A nanobody against DNA polymerase III subunit epsilon

A surface made of strands, short helices and loops, with charged and greasy side chains intermixed, asks a binder to satisfy polar groups and cover hydrophobic ones without crowding either. Here that surface belonged to DNA polymerase III subunit epsilon from Youngiibacter, and the binder was a nanobody. All structures and outcomes below were predicted by a model, and none was tested experimentally.

Target sequence: METRIIKEYTVIDVETPNAKNDSICSIALLRVKEGKVVSKEYHLVDPEDYFDQFNVRLHGISKTMVKGSPSFSELWRRIGHHFNDGIIVAHNATFDLNVLAKSLRRSNLDVPDFRYVCTYRLSKAVNMGLRRHGLSYVCEYYGIGLEDHHNALCDAVACQEVFARINRSRPVTYADISVSSFSRG

Starting nanobody: QVQLQESGGGLVQPGGSLRLSCAASGSVSSIVAMGWYRQTPGNQRELVATIDADDGKQYADSLKGRFTISRENAENTVYLQMNSLKPEDTAIYYCKYLRKDSTGLAYLYWGQGTQVTVSS

This is the structural model for those sequences.
Amino acid sequence: METRIIKEYTVIDVETPNAKNDSICSIALLRVKEGKVVSKEYHLVDPEDYFDQFNVRLHGISKTMVKGSPSFSELWRRIGHHFNDGIIVAHNATFDLNVLAKSLRRSNLDVPDFRYVCTYRLSKAVNMGLRRHGLSYVCEYYGIGLEDHHNALCDAVACQEVFARINRSRPVTYADISVSSFSRG
Amino acid sequence: QVQLQESGGGLVQPGGSLRLSCAASGSVSSIVAMGWYRQTPGNQRELVATIDADDGKQYADSLKGRFTISRENAENTVYLQMNSLKPEDTAIYYCKYLRKDSTGLAYLYWGQGTQVTVSS
């Protein structure tokens, strides 16, 4: 019930082309069962929108790199089941899920009630002596390598490692799940 | 599968030059971008330069003007020309290769790294 340990989930990370935060240019999905990563997906996405140079410099995904990639709505048909039927894990998850909710509304698609756990919030709850809980700082705190910060795949892998470390010392249960469709965001 | 072979590293005096190369082999179709990253002990990898399929180039701001990325017409080999080398450039340099298939699924590969040492 609420004390049951979460055994299956999907870790995500997204990157955005601009500051409107209503589209994505990449997404990673790591499916985890019984603490083991059983699949990794990394998708480039045509956001059908402009790219700010600040965003391109941050994550390295340019407009040229997404040429010929699926649109968000085309991609969602293949990956949406992770969000409808499962538990999502992300670092600072409200950012990623709000971006996805806006992207879905922009595409006239239904927004699910996302069921999620945020590793930023978990870190704040268990690492009370740590001053900063951004992904790079939590990784440094745990000694987790972060090969290419701001790459969706690399950040999702790091996020899974953070989740696993927190889960070892303080089991993450169904009581830790938040639910929201981000209708206000 | 893609395999990356880096070469061109070594010991060089301050002010000297090196040219790194990275050859990709295996399932090398549908390239999106190649690039170079570097890492010193105890630090995260940092971007040096990238080049995309349209020859669009990006450089780390602190390195612009000293380093030049280029590739051969056969999009499977990338080069990093490093000029005016400084001791601070001492690091392991890693090649990165990004490709995608027709569905947009992307594949990221790293080389094993080549050591560059700038010392008198």

Numbering is sequential along each chain, without an antibody scheme. Each variant was compared with the baseline, the best design up to that point, initially the starting nanobody.

With alanine in place of Val32 and glycine in place of Ala33, both in CDR1, computed binding stayed about level. The smaller residues only grazed the target's Met65 and Leu44, while the binder's Leu98 and Leu47 gained packing on target Leu44 and Arg57, perhaps compensating. The baseline was unchanged.

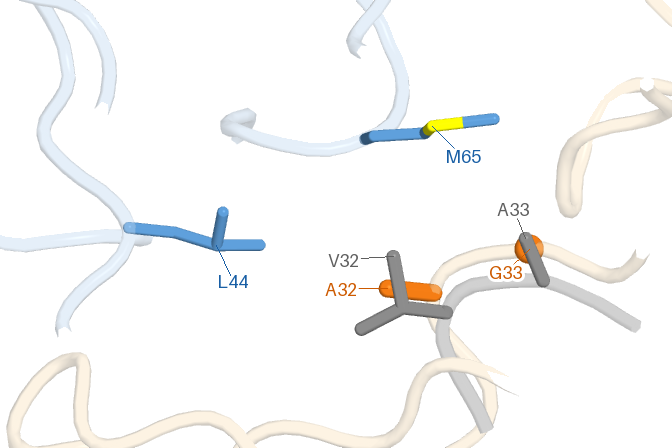
Mutations Val32 to alanine and Ala33 to glycine near target Leu44 and Met65, with old side chains gray, new ones orange and target residues blue. The close-ups each come from a single predicted structure, whose polar contacts are dashed; the discussion ignores those that don't recur across predictions.

Leucine in place of Thr50 in CDR2, with arginine in place of Leu105 in CDR3, raised computed binding. Arginine kept the packing on target Glu41 and His43 and added a hydrogen bond to the backbone of target Lys40, a job suited to its long stem and polar tip. Leu50 brushed target Gly60, where threonine had made no steady contact. Both mutations entered the baseline.

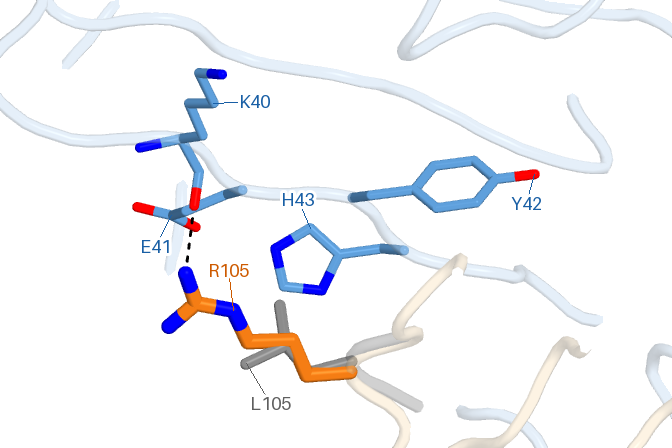
Leu105 to arginine, with target Lys40, Glu41, Tyr42 and His43.

Isoleucine in place of Val32 and alanine in place of Gly104 in CDR3 were expected to hurt greatly. The model could no longer place the nanobody reliably. Glycine had lain close to target His43, Leu44 and Pro70, so even a methyl group may have been too much, though the isoleucine could also have been responsible.

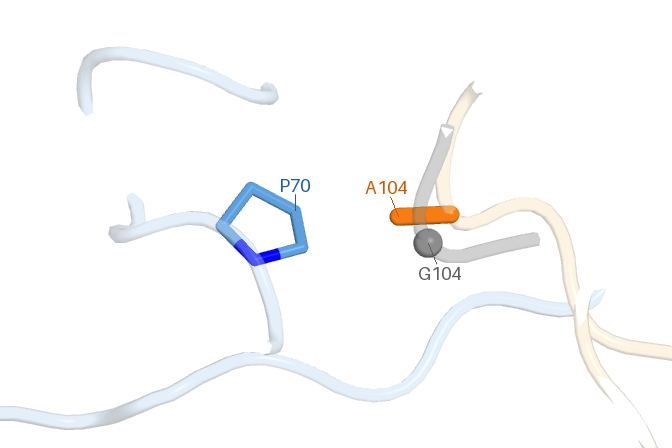
Gly104 to alanine, beside target Pro70.

A variant with threonine in place of Arg105 and glutamate in place of Leu108, also in CDR3, was inferior by the score. Threonine lost the bond to target Lys40 and most of the packing. Glutamate improved on leucine's faint contacts, packing on target Tyr42 and hydrogen bonding to Asn151, but brought its negative charge near the target's Asp148, a likely cost.

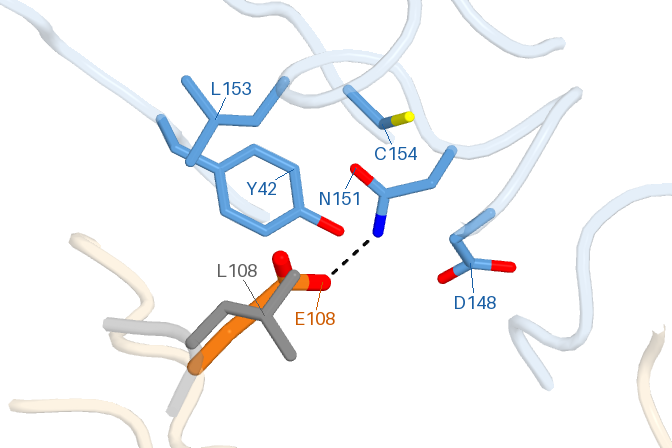
Leu108 to glutamate, among target Tyr42, Asp148, Asn151, Leu153 and Cys154.

Serine in place of Thr103 in CDR3 and glutamate in place of Arg105 sent computed binding down sharply. Serine preserved the backbone hydrogen bond to target Arg78. Glutamate kept only the packing on target His43, and was probably a poor neighbour for the acidic Glu41 beside it.

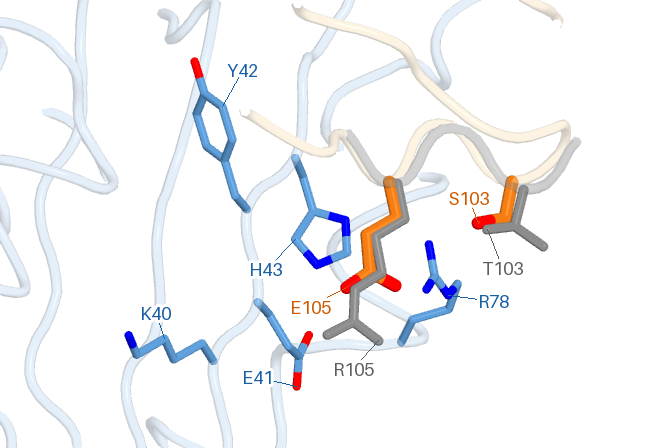
Arg105 to glutamate and Thr103 to serine, with target Lys40 through His43 and Arg78.

Alanine in place of Val32, isoleucine in place of Gln58 in CDR2 and glycine in place of Arg99 in CDR3 were together superior by the score. Position 58 traded a hydrogen bond to the backbone of target Gly60 for hydrophobic packing on Val56, plausibly worthwhile because surface hydrogen bonds compete with water. Alanine again loosened the CDR1 contacts, position 99 had no steady contact either way, and the binder's Arg45 gained a salt bridge to target Glu147. The credit could not be divided, and all three joined the baseline.

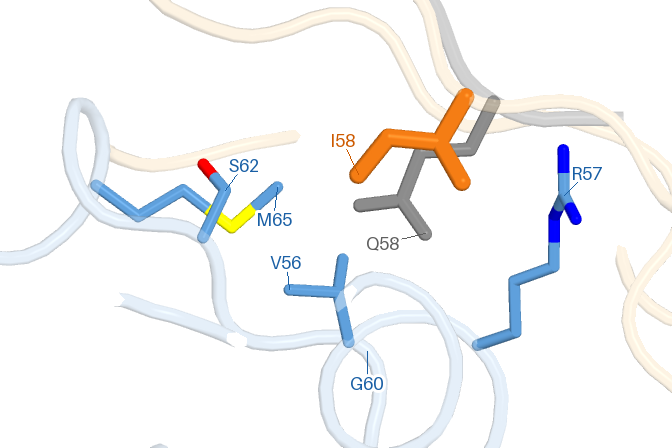
Gln58 to isoleucine, near target Val56, Arg57, Gly60, Ser62 and Met65.

Threonine in place of Leu50 and leucine in place of Arg105 caused a large fall in computed binding. Leu50 had by now settled against target Gly60 and Met65, whereas threonine merely skimmed Met65. Leucine at 105 still packed, but its side chain could not hydrogen bond to target Lys40. This reversal supported the earlier pair without separating its members.

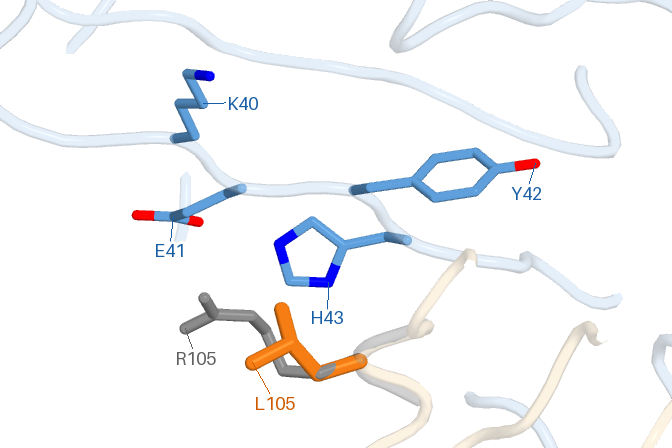
Arg105 to leucine, alongside target Lys40 through His43.

Tryptophan in place of Thr103 and tyrosine in place of Ala106, both in CDR3, were far inferior by the score. No dependable binding arrangement emerged. The original residues had made backbone hydrogen bonds to target Arg78 and Tyr42 respectively, and bulky rings may have prevented such a close approach.

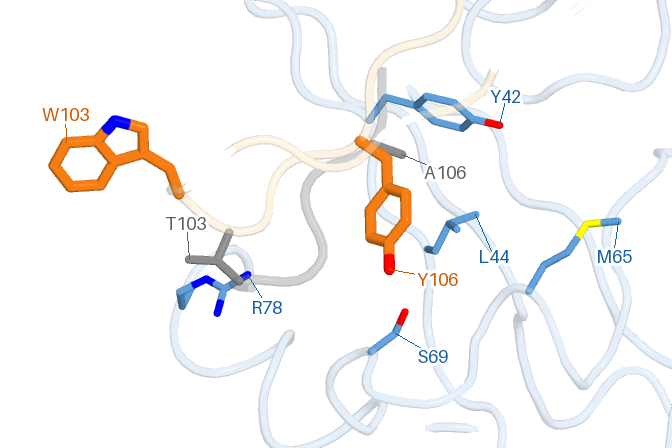
Ala106 to tyrosine and Thr103 to tryptophan, laid onto the baseline's pose near target Tyr42, Leu44, Met65, Ser69 and Arg78.

Computed binding went down with valine in place of Ala32, aspartate in place of Thr103 and leucine in place of Arg105. Valine restored packing on target Leu44 and Met65, and aspartate added a salt bridge to target Arg78. The bond to target Lys40 disappeared again, however, and its loss may have outweighed those gains.

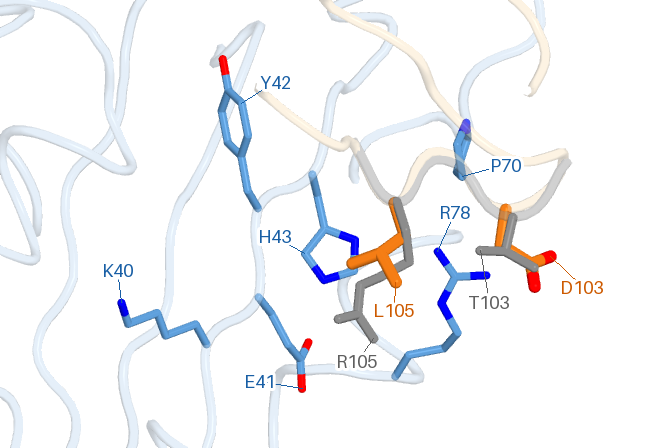
Arg105 to leucine and Thr103 to aspartate, with target Lys40 through His43, Pro70 and Arg78.

Glycine in place of Ile58 and isoleucine in place of Gly104 were expected to hurt badly. The model found no convincing placement. One mutation removed the side chain covering target Val56, and the other put a branched group where the binder's backbone had hydrogen bonded to that of target Leu44.

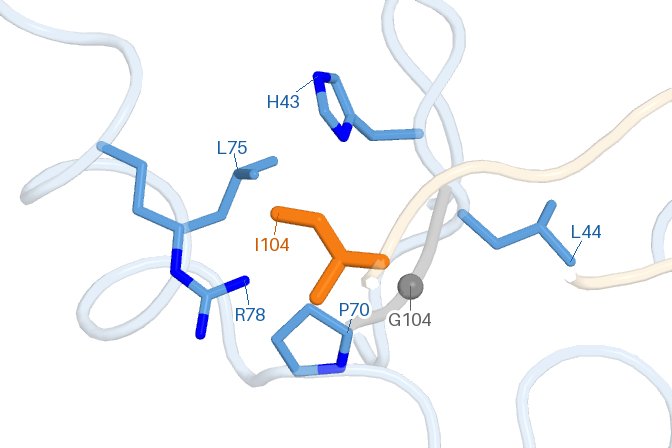
Gly104 to isoleucine, amid target His43, Leu44, Pro70, Leu75 and Arg78.

With serine in place of Thr103 and leucine in place of Gly104, computed binding dropped steeply. Serine held its bond to target Arg78. Leucine packed on target Pro70 and Arg78, but its backbone bonded to His43 instead of Leu44, and the binder's Arg105 let go of target Lys40. The added bulk seemed to displace the loop.

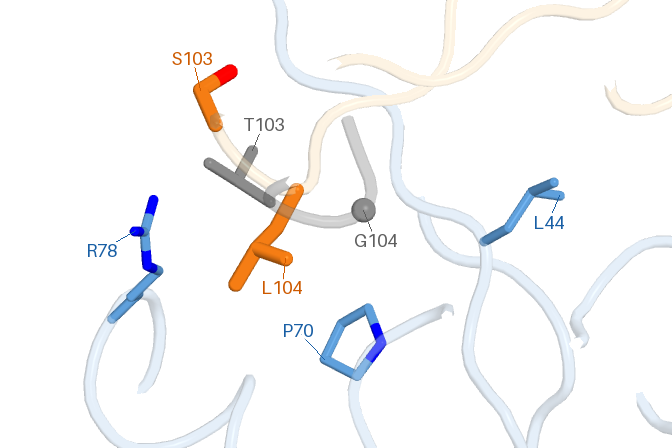
Gly104 to leucine and Thr103 to serine, near target Leu44, Pro70 and Arg78.

Leucine in place of Asp52 and threonine in place of Ile58, both in CDR2, proved much inferior by the score. Leucine packed on target Thr64 and Met65 as aspartate had, but threonine lost hold of Val56, and the binder's Leu50 left target Gly60. Weaker hydrophobic contact was one plausible cause.

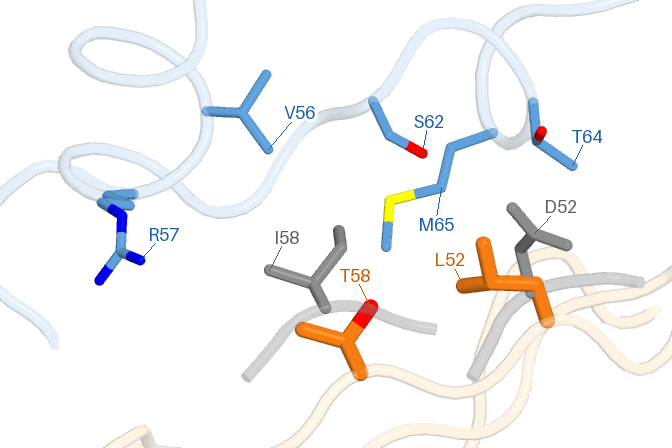
Asp52 to leucine and Ile58 to threonine, with target Val56, Arg57, Ser62, Thr64 and Met65.

Glycine in place of Ala33 and glutamate in place of Asp54 in CDR2 were expected to help. Glutamate kept aspartate's packing on target Thr64 and salt bridge to Lys67, perhaps reaching more comfortably with its extra carbon. Glycine largely gave up target Met65, which the binder's Ala32 took over. The contacts did not clearly explain the gain, but both mutations were carried into the baseline.

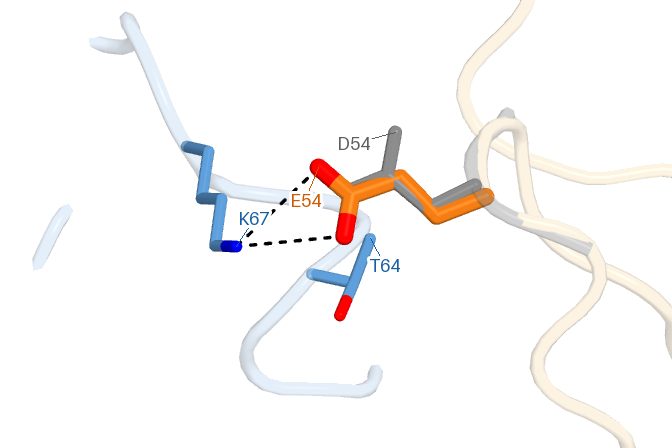
Asp54 to glutamate, beside target Thr64 and Lys67.

Valine in place of Ala32, tryptophan in place of Asp52 and threonine in place of Arg105 lowered computed binding greatly. Tryptophan extended the packing to target Ser62, but position 32 and the binder's Leu50 both lost target Met65, and Glu54 lost target Thr64, suggesting crowding. Threonine also forfeited the bond to target Lys40.

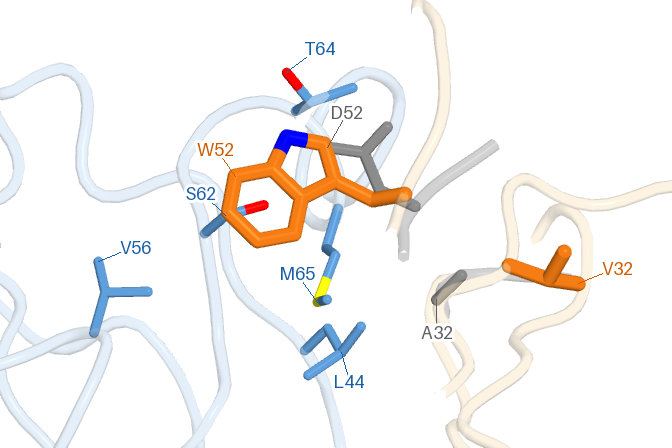
Asp52 to tryptophan and Ala32 to valine, near target Leu44, Val56, Ser62, Thr64 and Met65.

Glutamine in place of Asp52 and serine in place of Gly104 were far inferior by the score. Both added hydrogen bonds, glutamine to target Ser62 and Thr64, serine to target His43 and Arg78. Yet the backbone pairing with target Leu44 vanished, as did the packing of the binder's Glu54 on target Thr64. Even a small polar side chain appeared to disturb position 104.

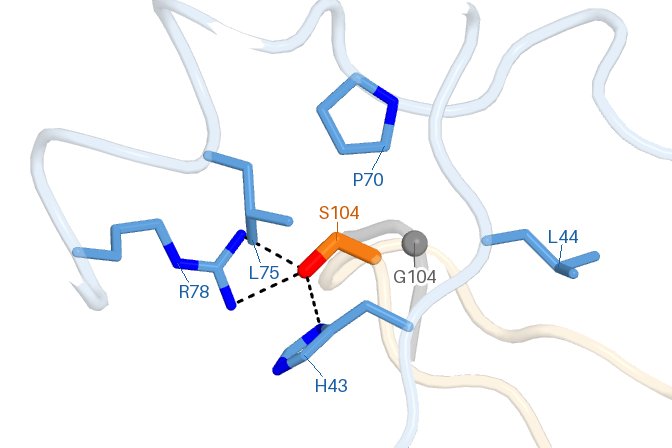
Gly104 to serine, amid target His43, Leu44, Pro70, Leu75 and Arg78.

Glutamate in place of Asp52, phenylalanine in place of Tyr59 in CDR2 and valine in place of Leu108 were expected to hurt. Glutamate added hydrogen bonds to target Ser62 and Thr64, and phenylalanine kept the backbone bond to target Arg57. Valine packed on target Tyr42 as the binder's Leu98 lost it. These contacts offered no clear reason for the decline.

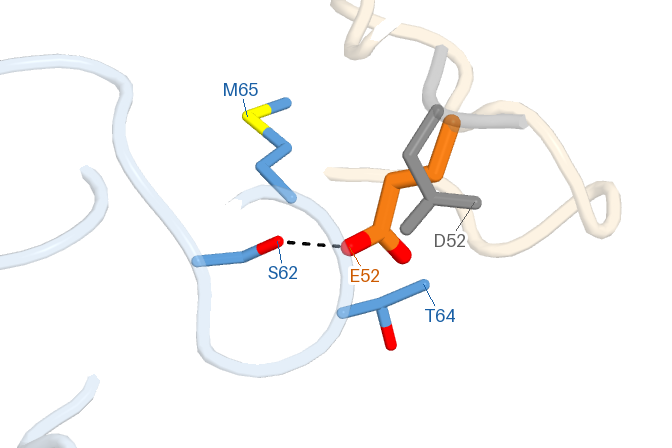
Asp52 to glutamate, with target Ser62, Thr64 and Met65.

The best design overall was therefore the baseline carrying Ala32, Gly33, Leu50, Glu54, Ile58, Gly99 and Arg105. It was far superior to the start by the score, and its interface was predicted with confidence.

Final nanobody: QVQLQESGGGLVQPGGSLRLSCAASGSVSSIAGMGWYRQTPGNQRELVALIDAEDGKIYADSLKGRFTISRENAENTVYLQMNSLKPEDTAIYYCKYLGKDSTGRAYLYWGQGTQVTVSS

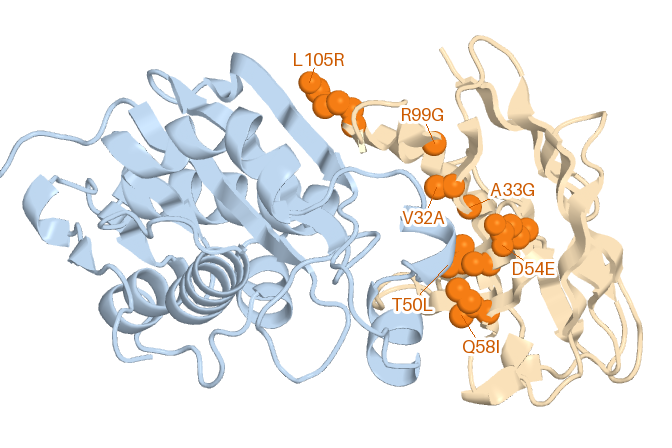
The final complex, with the target pale blue, the binder pale orange and side chains that differ from the start as orange spheres.

The predictions favored a CDR3 lying tightly along the target's strand, with Gly104 and Ala106 pairing backbones with target Leu44 and Tyr42, Arg105 reaching target Lys40, and Thr103 bonding to target Arg78. They favored aliphatic side chains at binder positions 50 and 58 against target Met65 and Val56, with small residues tolerated at 32 and 33. Opposite charges completed the modelled interface: the binder's Glu54, Asp61 and Lys96 met target Lys67, Arg57 and Asp148.

Although mutations always came in groups, the predictions argued against any side chain at 104, replacing Arg105 or Asp52, shrinking Ile58, bulky rings at 103 and 106, and acids near target Glu41 or Asp148. Extra contacts did not rescue computed binding when the backbone pairing was lost.